Side-chain changes in a nanobody against ribosomal protein uL24

The target is the bacterial large ribosomal subunit protein uL24: MPGLKIKKGDTVEVLSGKDRGKQGRVVNVYPNRARVMVEGVNQVKRHETVRPTKSGGGMQGGIITKEMPLDISNVAVVCPSCGKPTRVGHAMGPDGKERVCKQCGGKL

The starting binder is a nanobody, numbered sequentially along its chain: QVQLQESGGGLVQPGGSLRLSCAASGDVSSILNAGWYRQSPGKQRELVATISDEGYTNHVYSVKGRFTISRENAKNAWYLQMNSLKPEDTGVYYCHARLRDGGASWGQGTQVTVSS

Backbone model:
């Protein structure tokens, strides 16, 4: 069974690299590439061509800030109960298998 | 150990403002990341904003542009300025500290109610 250890909406903490220690909310998960996109984390500036908007009322483009996906191994879920970055465990709940915090046992 | 105490919650009309404060005591030099979370009834605590010990801030998209986290290291305190409040912002707001030793601490929570 493919394990979905990290889900959209989770809070995660970055474990390594230039963003180590930063926290953010997961906005996309890319399971086939083992990557996640986290709000406000792993941001890069890109130079995009300035173009008129489709409505004709303005311009878009120039220097923009984009979030780039992170390797899933470089983040940990922050438990909403104990507040610590944690590995994801699994337990049987009333509605079947559910994710639990390996630090405190709380539902993730 | 780090102890956290929130203040500044209350009842406010939509479009109004509040400023939350978190005062930290104990081993405050161990705080790696400071933040604010909120909890609505029937839901888990969710991230609102964080600020690192180096001053990097991150706000979730639903509050960006309306809420601003800040940190005053000399007072071992951090704040959440909440502007343009909406009924969906109603909940218990908790300050959060992530510690260098792998630990974490929560405050006791302060109620924010945005009445329609």
């Amino acid at each position: 069974m493919p394990g979905l250890k990290i889900k959209k909406g989770d809070t995660v903490e970055v474990l390594s690299g230039k963003d180590r220690g930063k926290q953010g909310r997961v906005v996309n998960v890319y399971p086939n590439r083992a990557r996640v996109m986290v709000e406000g984390v792993n941001q890069v500036k890109r130079h995009e061509t300035v173009r008129p908007t489709k409505s004709g009322g303005g311009m878009q483009g120039g220097i923009i800030t984009k979030e780039m996906p992170l390797d899933i191994s470089n983040v940990a879920v922050v438990c909403p109960s104990c507040g610590k970055p944690t590995r994801v465990g699994h337990a049987m709940g009333p509605d079947g298998k559910e994710r639990v915090c390996k630090q405190c046992g709380g539902k993730l | 150990q780090v102890q956290l105490q929130e203040s500044g919650g209350g009842l406010v009309q939509p479009g109004g403002s509040l400023r939350l404060s978190c005062a930290a005591s104990g081993d405050v030099s161990s705080i790696l990341n400071a933040g604010w979370y909120r909890q609505s009834p029937g839901k888990q605590r969710e991230l609102v904003a964080t600020i690192s010990d180096e001053g990097y801030t991150n706000h979730v998209y639903s509050v960006k542009g309306r809420f601003t986290i800040s940190r005053e290291n000399a007072k071992n305190a951090w704040y959440l300025q909440m502007n343009s409040l909406k009924p969906e912002d109603t909940g218990v707001y908790y300050c959060h500290a992530r510690l260098r030793d792998g630990g974490a601490s929560w405050g006791q929570g302060t109620q924010v109610t945005v009445s329609s």

All structures and outcomes described here are predictions from a structural model, plausible but unverified by experiment.

The first trial is N58W/G102P. In the binder's CDR2, Asn58 hydrogen-bonds to the backbone of target Gln23 and Glu39 and rests against Gly40, while Gly102 in CDR3 only grazes target Lys84. Predicted binding is far weaker, and no reliable complex emerges. Tryptophan cannot reproduce the amide's hydrogen bonds and proline restricts the loop, so either could be responsible.

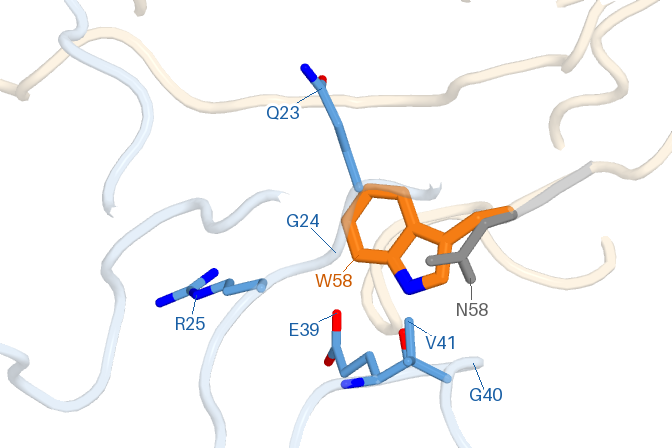
N58W, laid on the earlier pose, near target Gln23, Glu39 and Gly40, with the old side chain gray, the new one orange and the target blue. Here and below, any dashes link polar atoms that lie close in one sampled model; the discussion ignores those that don't recur across predictions.

N58S/G103T replaces the same asparagine along with binder Gly103, another CDR3 residue at the fringe of target Lys84. This pair falls far behind in the prediction, again without a dependable pose. Serine may be too short to bridge both backbone sites, though the threonine's part cannot be separated out.

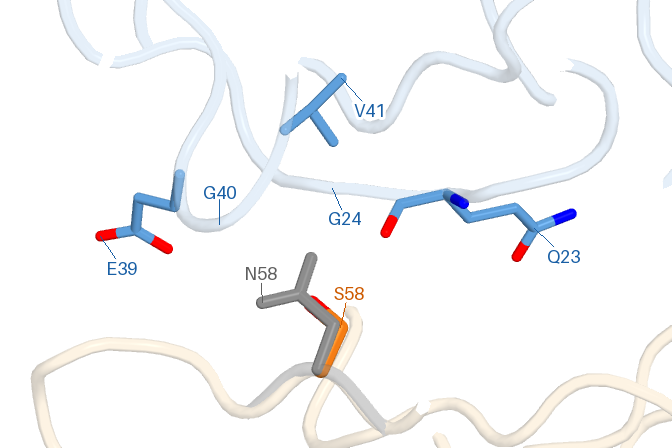
N58S, laid on the earlier pose, near target Gln23, Glu39 and Gly40.

A104W enlarges a CDR3 alanine that lies against target Gly83 and Lys84. Computed binding drops sharply, and the binder has no clear placement. A surface that meets a methyl group this closely probably has no room for an indole.

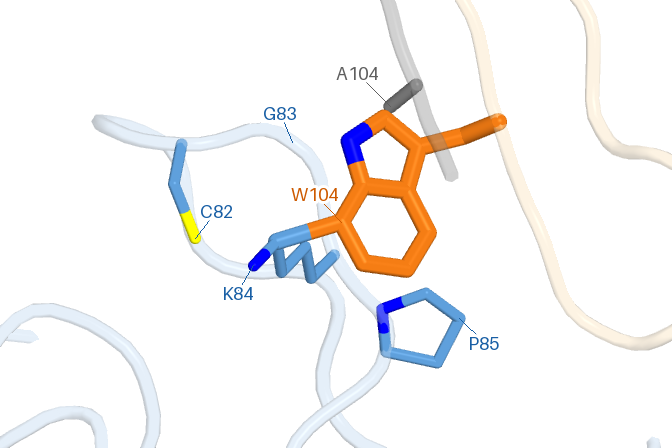
A104W beside target Cys82, Gly83, Lys84 and Pro85.

In N58F/A104E, the binder's backbone-binding asparagine and that close-fitting alanine change together. The variant is predicted to bind much worse, with no settled pose. Phenylalanine offers no side-chain hydrogen bonds and glutamate puts charge in a tight spot, but the trial cannot divide the blame.

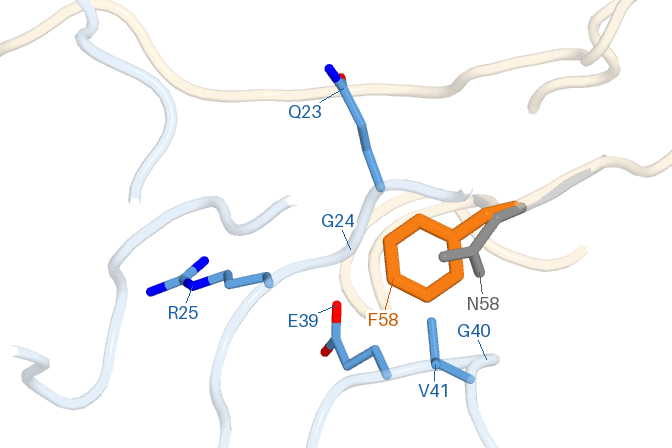
N58F, laid on the earlier pose, near target Gln23, Glu39 and Gly40.

R98P replaces a CDR3 arginine that forms a salt bridge with target Glu13 and leans on Pro85. It is far inferior by the score and yields no trustworthy complex. Proline removes the charge and may also distort the loop.

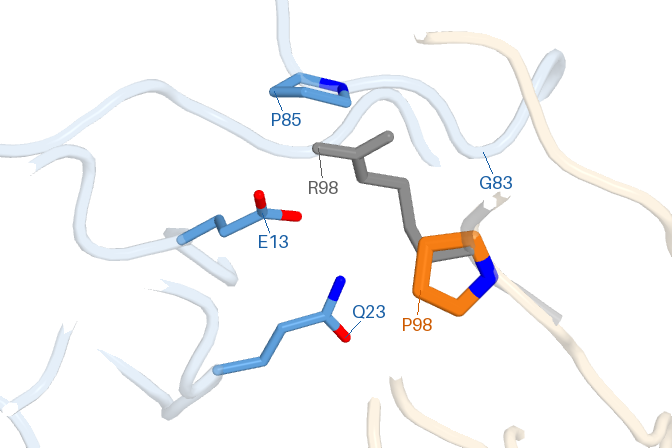
R98P, laid on the earlier pose, near target Glu13 and Pro85.

G102N adds a side chain where the binder's glycine just brushes target Lys84. Predicted binding is stronger, and this becomes the best design so far. Asn102 sits against target Pro85, and elsewhere binder Val60 meets target Arg25. The small amide plausibly covers surface that glycine leaves bare.

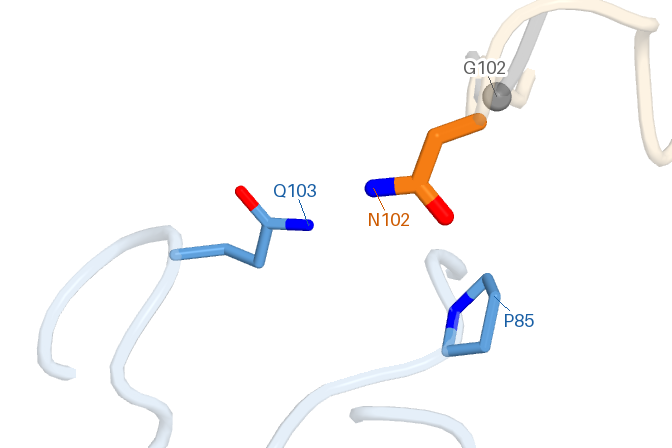
G102N beside target Pro85 and Gln103.

H96L alters the base of CDR3, where histidine hydrogen-bonds to the backbone of target Gly83. Computed binding goes down steeply. Leu96 hardly reaches Gly83 and has no polar group to offer it, which suggests that the hydrogen bond matters.

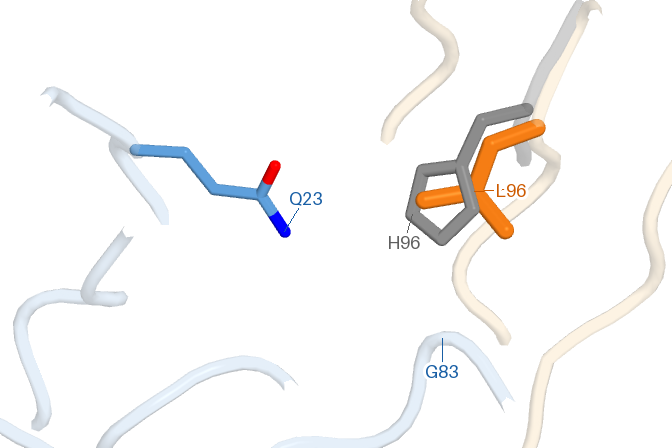
H96L beside target Gln23 and Gly83.

Y56I replaces a CDR2 tyrosine that lies along target Lys22 and hydrogen-bonds to the backbone of Gly40. It comes out behind in the prediction. Ile56 scarcely meets Lys22, and binder Asn102 loses its hold on target Pro85. A shorter, nonpolar side chain seems unable to reach or satisfy the backbone here.

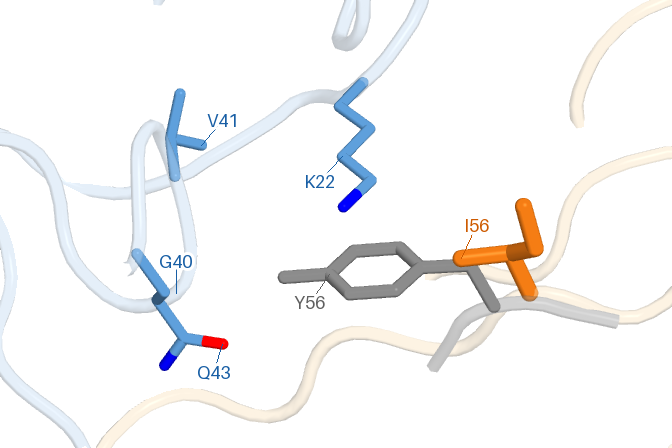
Y56I beside target Lys22 and Gly40.

G103L tries leucine at the binder glycine bordering target Lys84. Predicted binding is essentially unchanged, and the change is not kept. Leu103 makes equally little contact, so added hydrophobic bulk appears to find no partner.

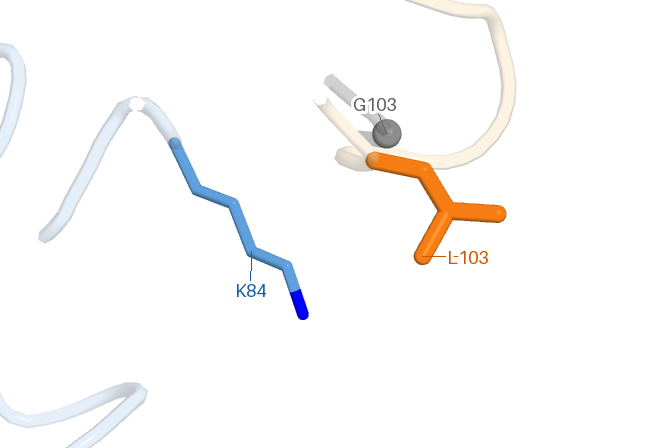
G103L beside target Lys84.

T50Y/G103D changes that glycine together with Thr50 in CDR2, which by now only skims target Gln23. The pair is superior by the score and becomes the best design so far, retaining Asn102. Tyr50 presses against Gln23, and Asp103 forms a salt bridge with target Lys84. Binder Tyr37, Leu47 and His96 gain packing, while the Val60 and Asn102 contacts lapse. Either the ring or the charge pair could account for the gain.

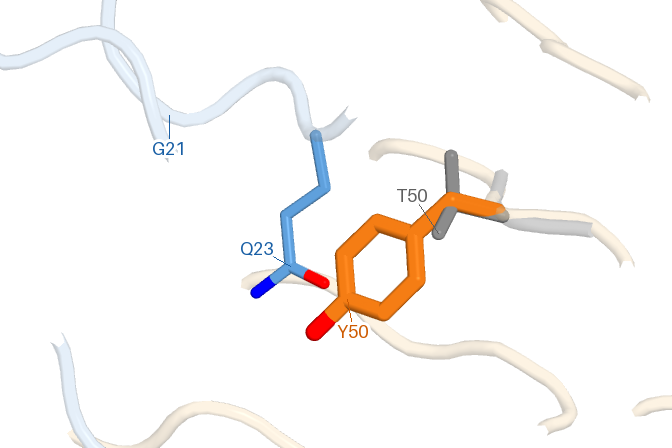
T50Y beside target Gly21 and Gln23.

Y56L/N58Y changes two CDR2 residues that hydrogen-bond to the target backbone, Tyr56 at Gly40 and Asn58 at Gln23 and Glu39. The variant is predicted to bind worse. Leu56 still lies on target Lys22, and Tyr58 spreads over Gln23, Gly24, Glu39 and Gly40, hydrogen-bonding to Glu39. Binder Asn102 regains target Pro85, but the original backbone bonds are gone, as is one from binder Tyr61 to Glu39. A large ring can therefore fit at 58, though the added packing apparently does not repay the pair's polar losses.

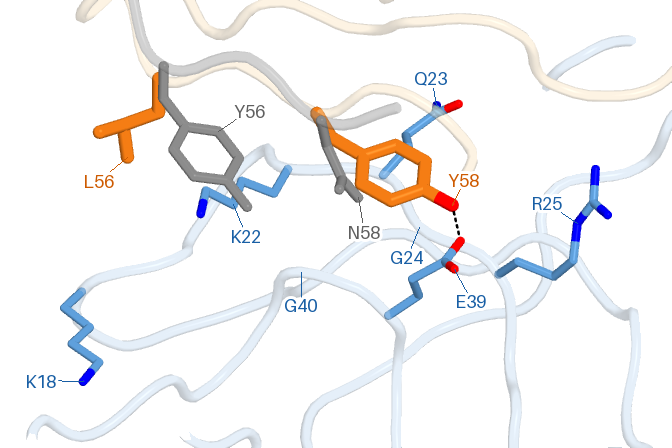
N58Y and Y56L among target Lys22, Gln23, Glu39 and Gly40.

A104T modestly enlarges the binder alanine resting on target Gly83. Computed binding goes down. Thr104 touches Gly83 and Lys84 and hydrogen-bonds to the backbone of Cys82, yet binder His96 stops packing against Gly83. Even a small branch may push a neighbor out of place.

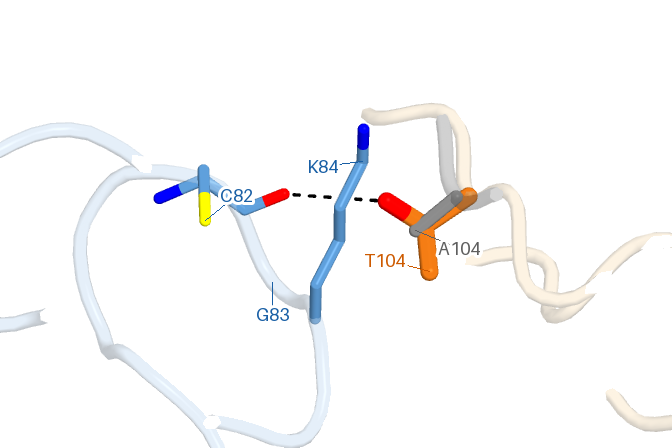
A104T beside target Cys82, Gly83 and Lys84.

N102E introduces an acid at binder Asn102, now only loosely near target Lys84, Pro85 and Gln103. The prediction puts it level with the best design so far. Glu102 is just as detached and forms no salt bridge, so its charge probably stays in solvent.

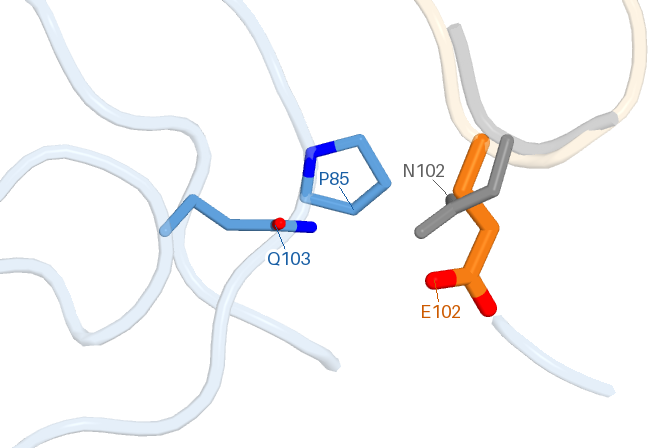
N102E beside target Pro85 and Gln103.

N102R tries the opposite charge on the same loosely engaged asparagine. Computed binding holds about steady, and Asn102 stays. Arg102 lies on target Pro85 and hydrogen-bonds to its backbone, but these contacts bring no evident benefit. The position seems indifferent to charge.

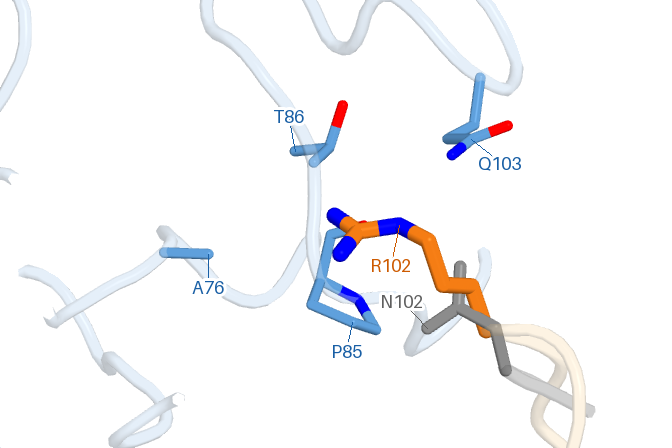
N102R beside target Pro85, Thr86 and Gln103.

A104E, this time alone, replaces the binder's methyl group against target Gly83. It is predicted to bind far worse, with no convincing pose. Glutamate is damaging here without any change at 58, and together with tryptophan and threonine it points to a shortage of space.

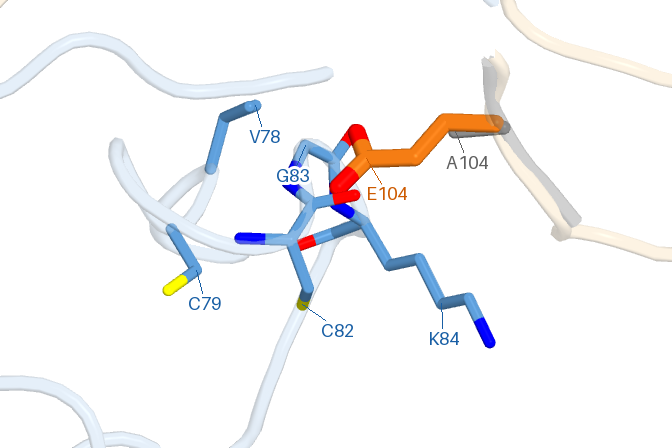
A104E, laid on the earlier pose, near target Cys82, Gly83 and Lys84.

Y56K puts lysine in place of the binder tyrosine contacting target Lys22 and Gly40. It comes out ahead in the prediction and is carried forward as the best design so far. Lys56 hydrogen-bonds to the backbone of target Lys18, and binder Arg45 gains a bond to the backbone of target Ser81. Tyrosine and lysine both have reach and a polar tip, which isoleucine and leucine lack, and lysine's flexibility may let it find a better partner.

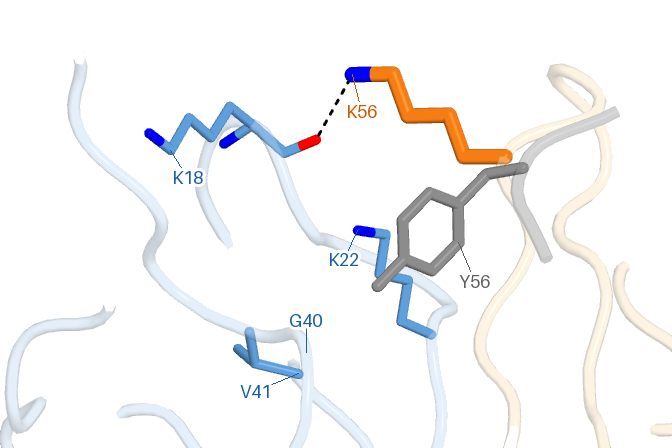
Y56K among target Lys18, Lys22 and Gly40.

N33L replaces a CDR1 asparagine lying against target Gly21. Predicted binding is much weaker. Leu33 still touches Gly21, so the contacts do not explain the loss.

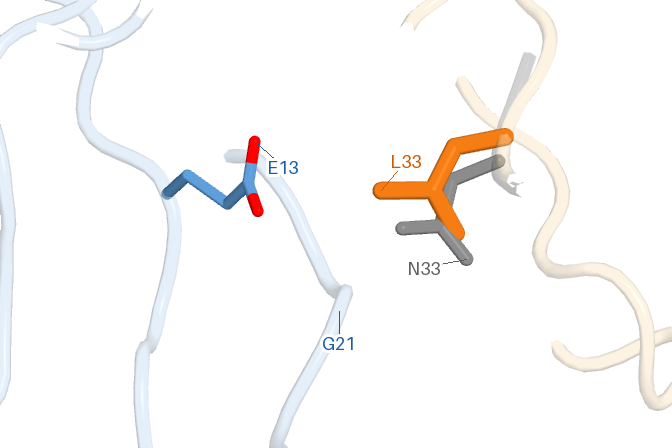
N33L beside target Glu13 and Gly21.

Y50G removes the binder ring that covers target Gln23 and now also hydrogen-bonds to it. The variant is about equal by the score, and Tyr50 stays. Gly50 makes no lasting contact, and binder His96 loses its packing on target Gly83. The ring seems dispensable, which suggests that Asp103 supplied much of their joint gain.

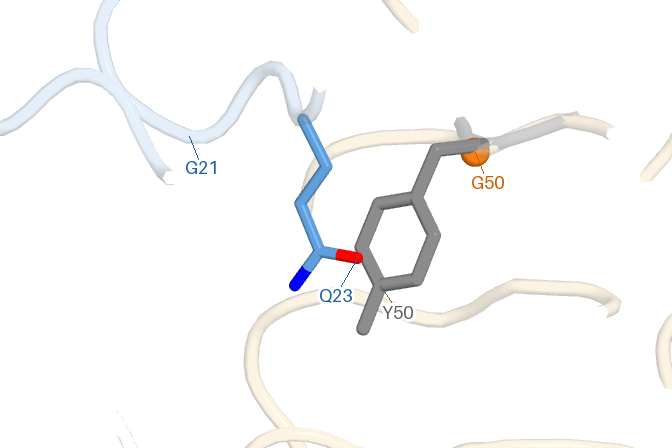
Y50G beside target Gly21 and Gln23.

D103Y replaces the binder aspartate paired with target Lys84. Computed binding falls a long way, and no well-defined complex remains. Losing the salt bridge is probably only part of the cause, since glycine and leucine hold a pose without it in earlier designs. The ring may also be hard to accommodate.

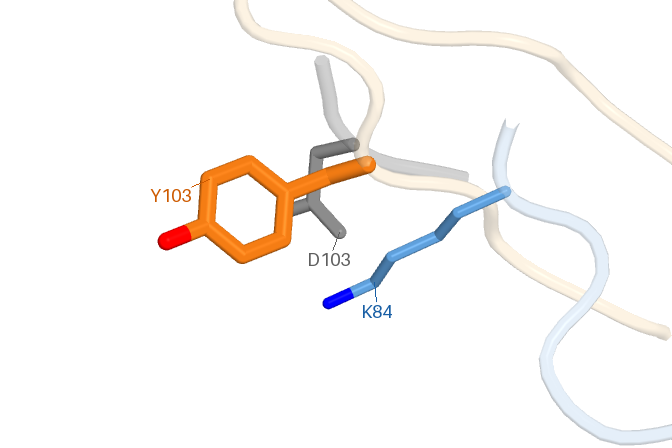
D103Y, laid on the earlier pose, near target Lys84.

The best design overall carries T50Y/Y56K/G102N/G103D and is predicted to bind far better than the starting nanobody, with a well-defined interface: QVQLQESGGGLVQPGGSLRLSCAASGDVSSILNAGWYRQSPGKQRELVAYISDEGKTNHVYSVKGRFTISRENAKNAWYLQMNSLKPEDTGVYYCHARLRDNDASWGQGTQVTVSS

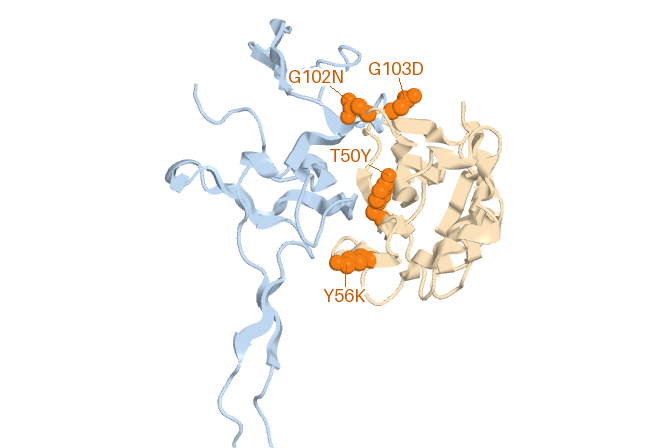
The final complex, with the target pale blue, the binder pale orange and the side chains that differ from the start as orange spheres.

On this target, the predictions favor polar side chains that reach exposed backbone, supported by well-placed charge pairs. Along the target's Cys82 to Pro85 segment, they favor binder His96 bonding to Gly83, a residue as small as alanine at 104, and aspartate at 103 facing Lys84, with Arg98 pairing with nearby target Glu13. Position 102 prefers asparagine to glycine and accepts either charge.

On the other side of the interface, they favor a long, polar-tipped residue at binder 56, best of all lysine reaching target Lys18, and asparagine at 33 against target Gly21. Asn58, bridging target Gln23 and Glu39, looks worth keeping, although it is only ever changed alongside another residue. Position 50 takes tyrosine or glycine about equally well. Binder framework residues Tyr37, Gln44, Arg45, Leu47, Tyr61 and Trp106 also line the interface, but their importance is untested.

The predictions argue against enlarging binder 104, putting proline at 98 or tyrosine at 103, and exchanging the polar groups at 33, 56 or 96 for aliphatic ones. Extra contacts alone are a poor guide, since several variants gain them without any rise in computed binding.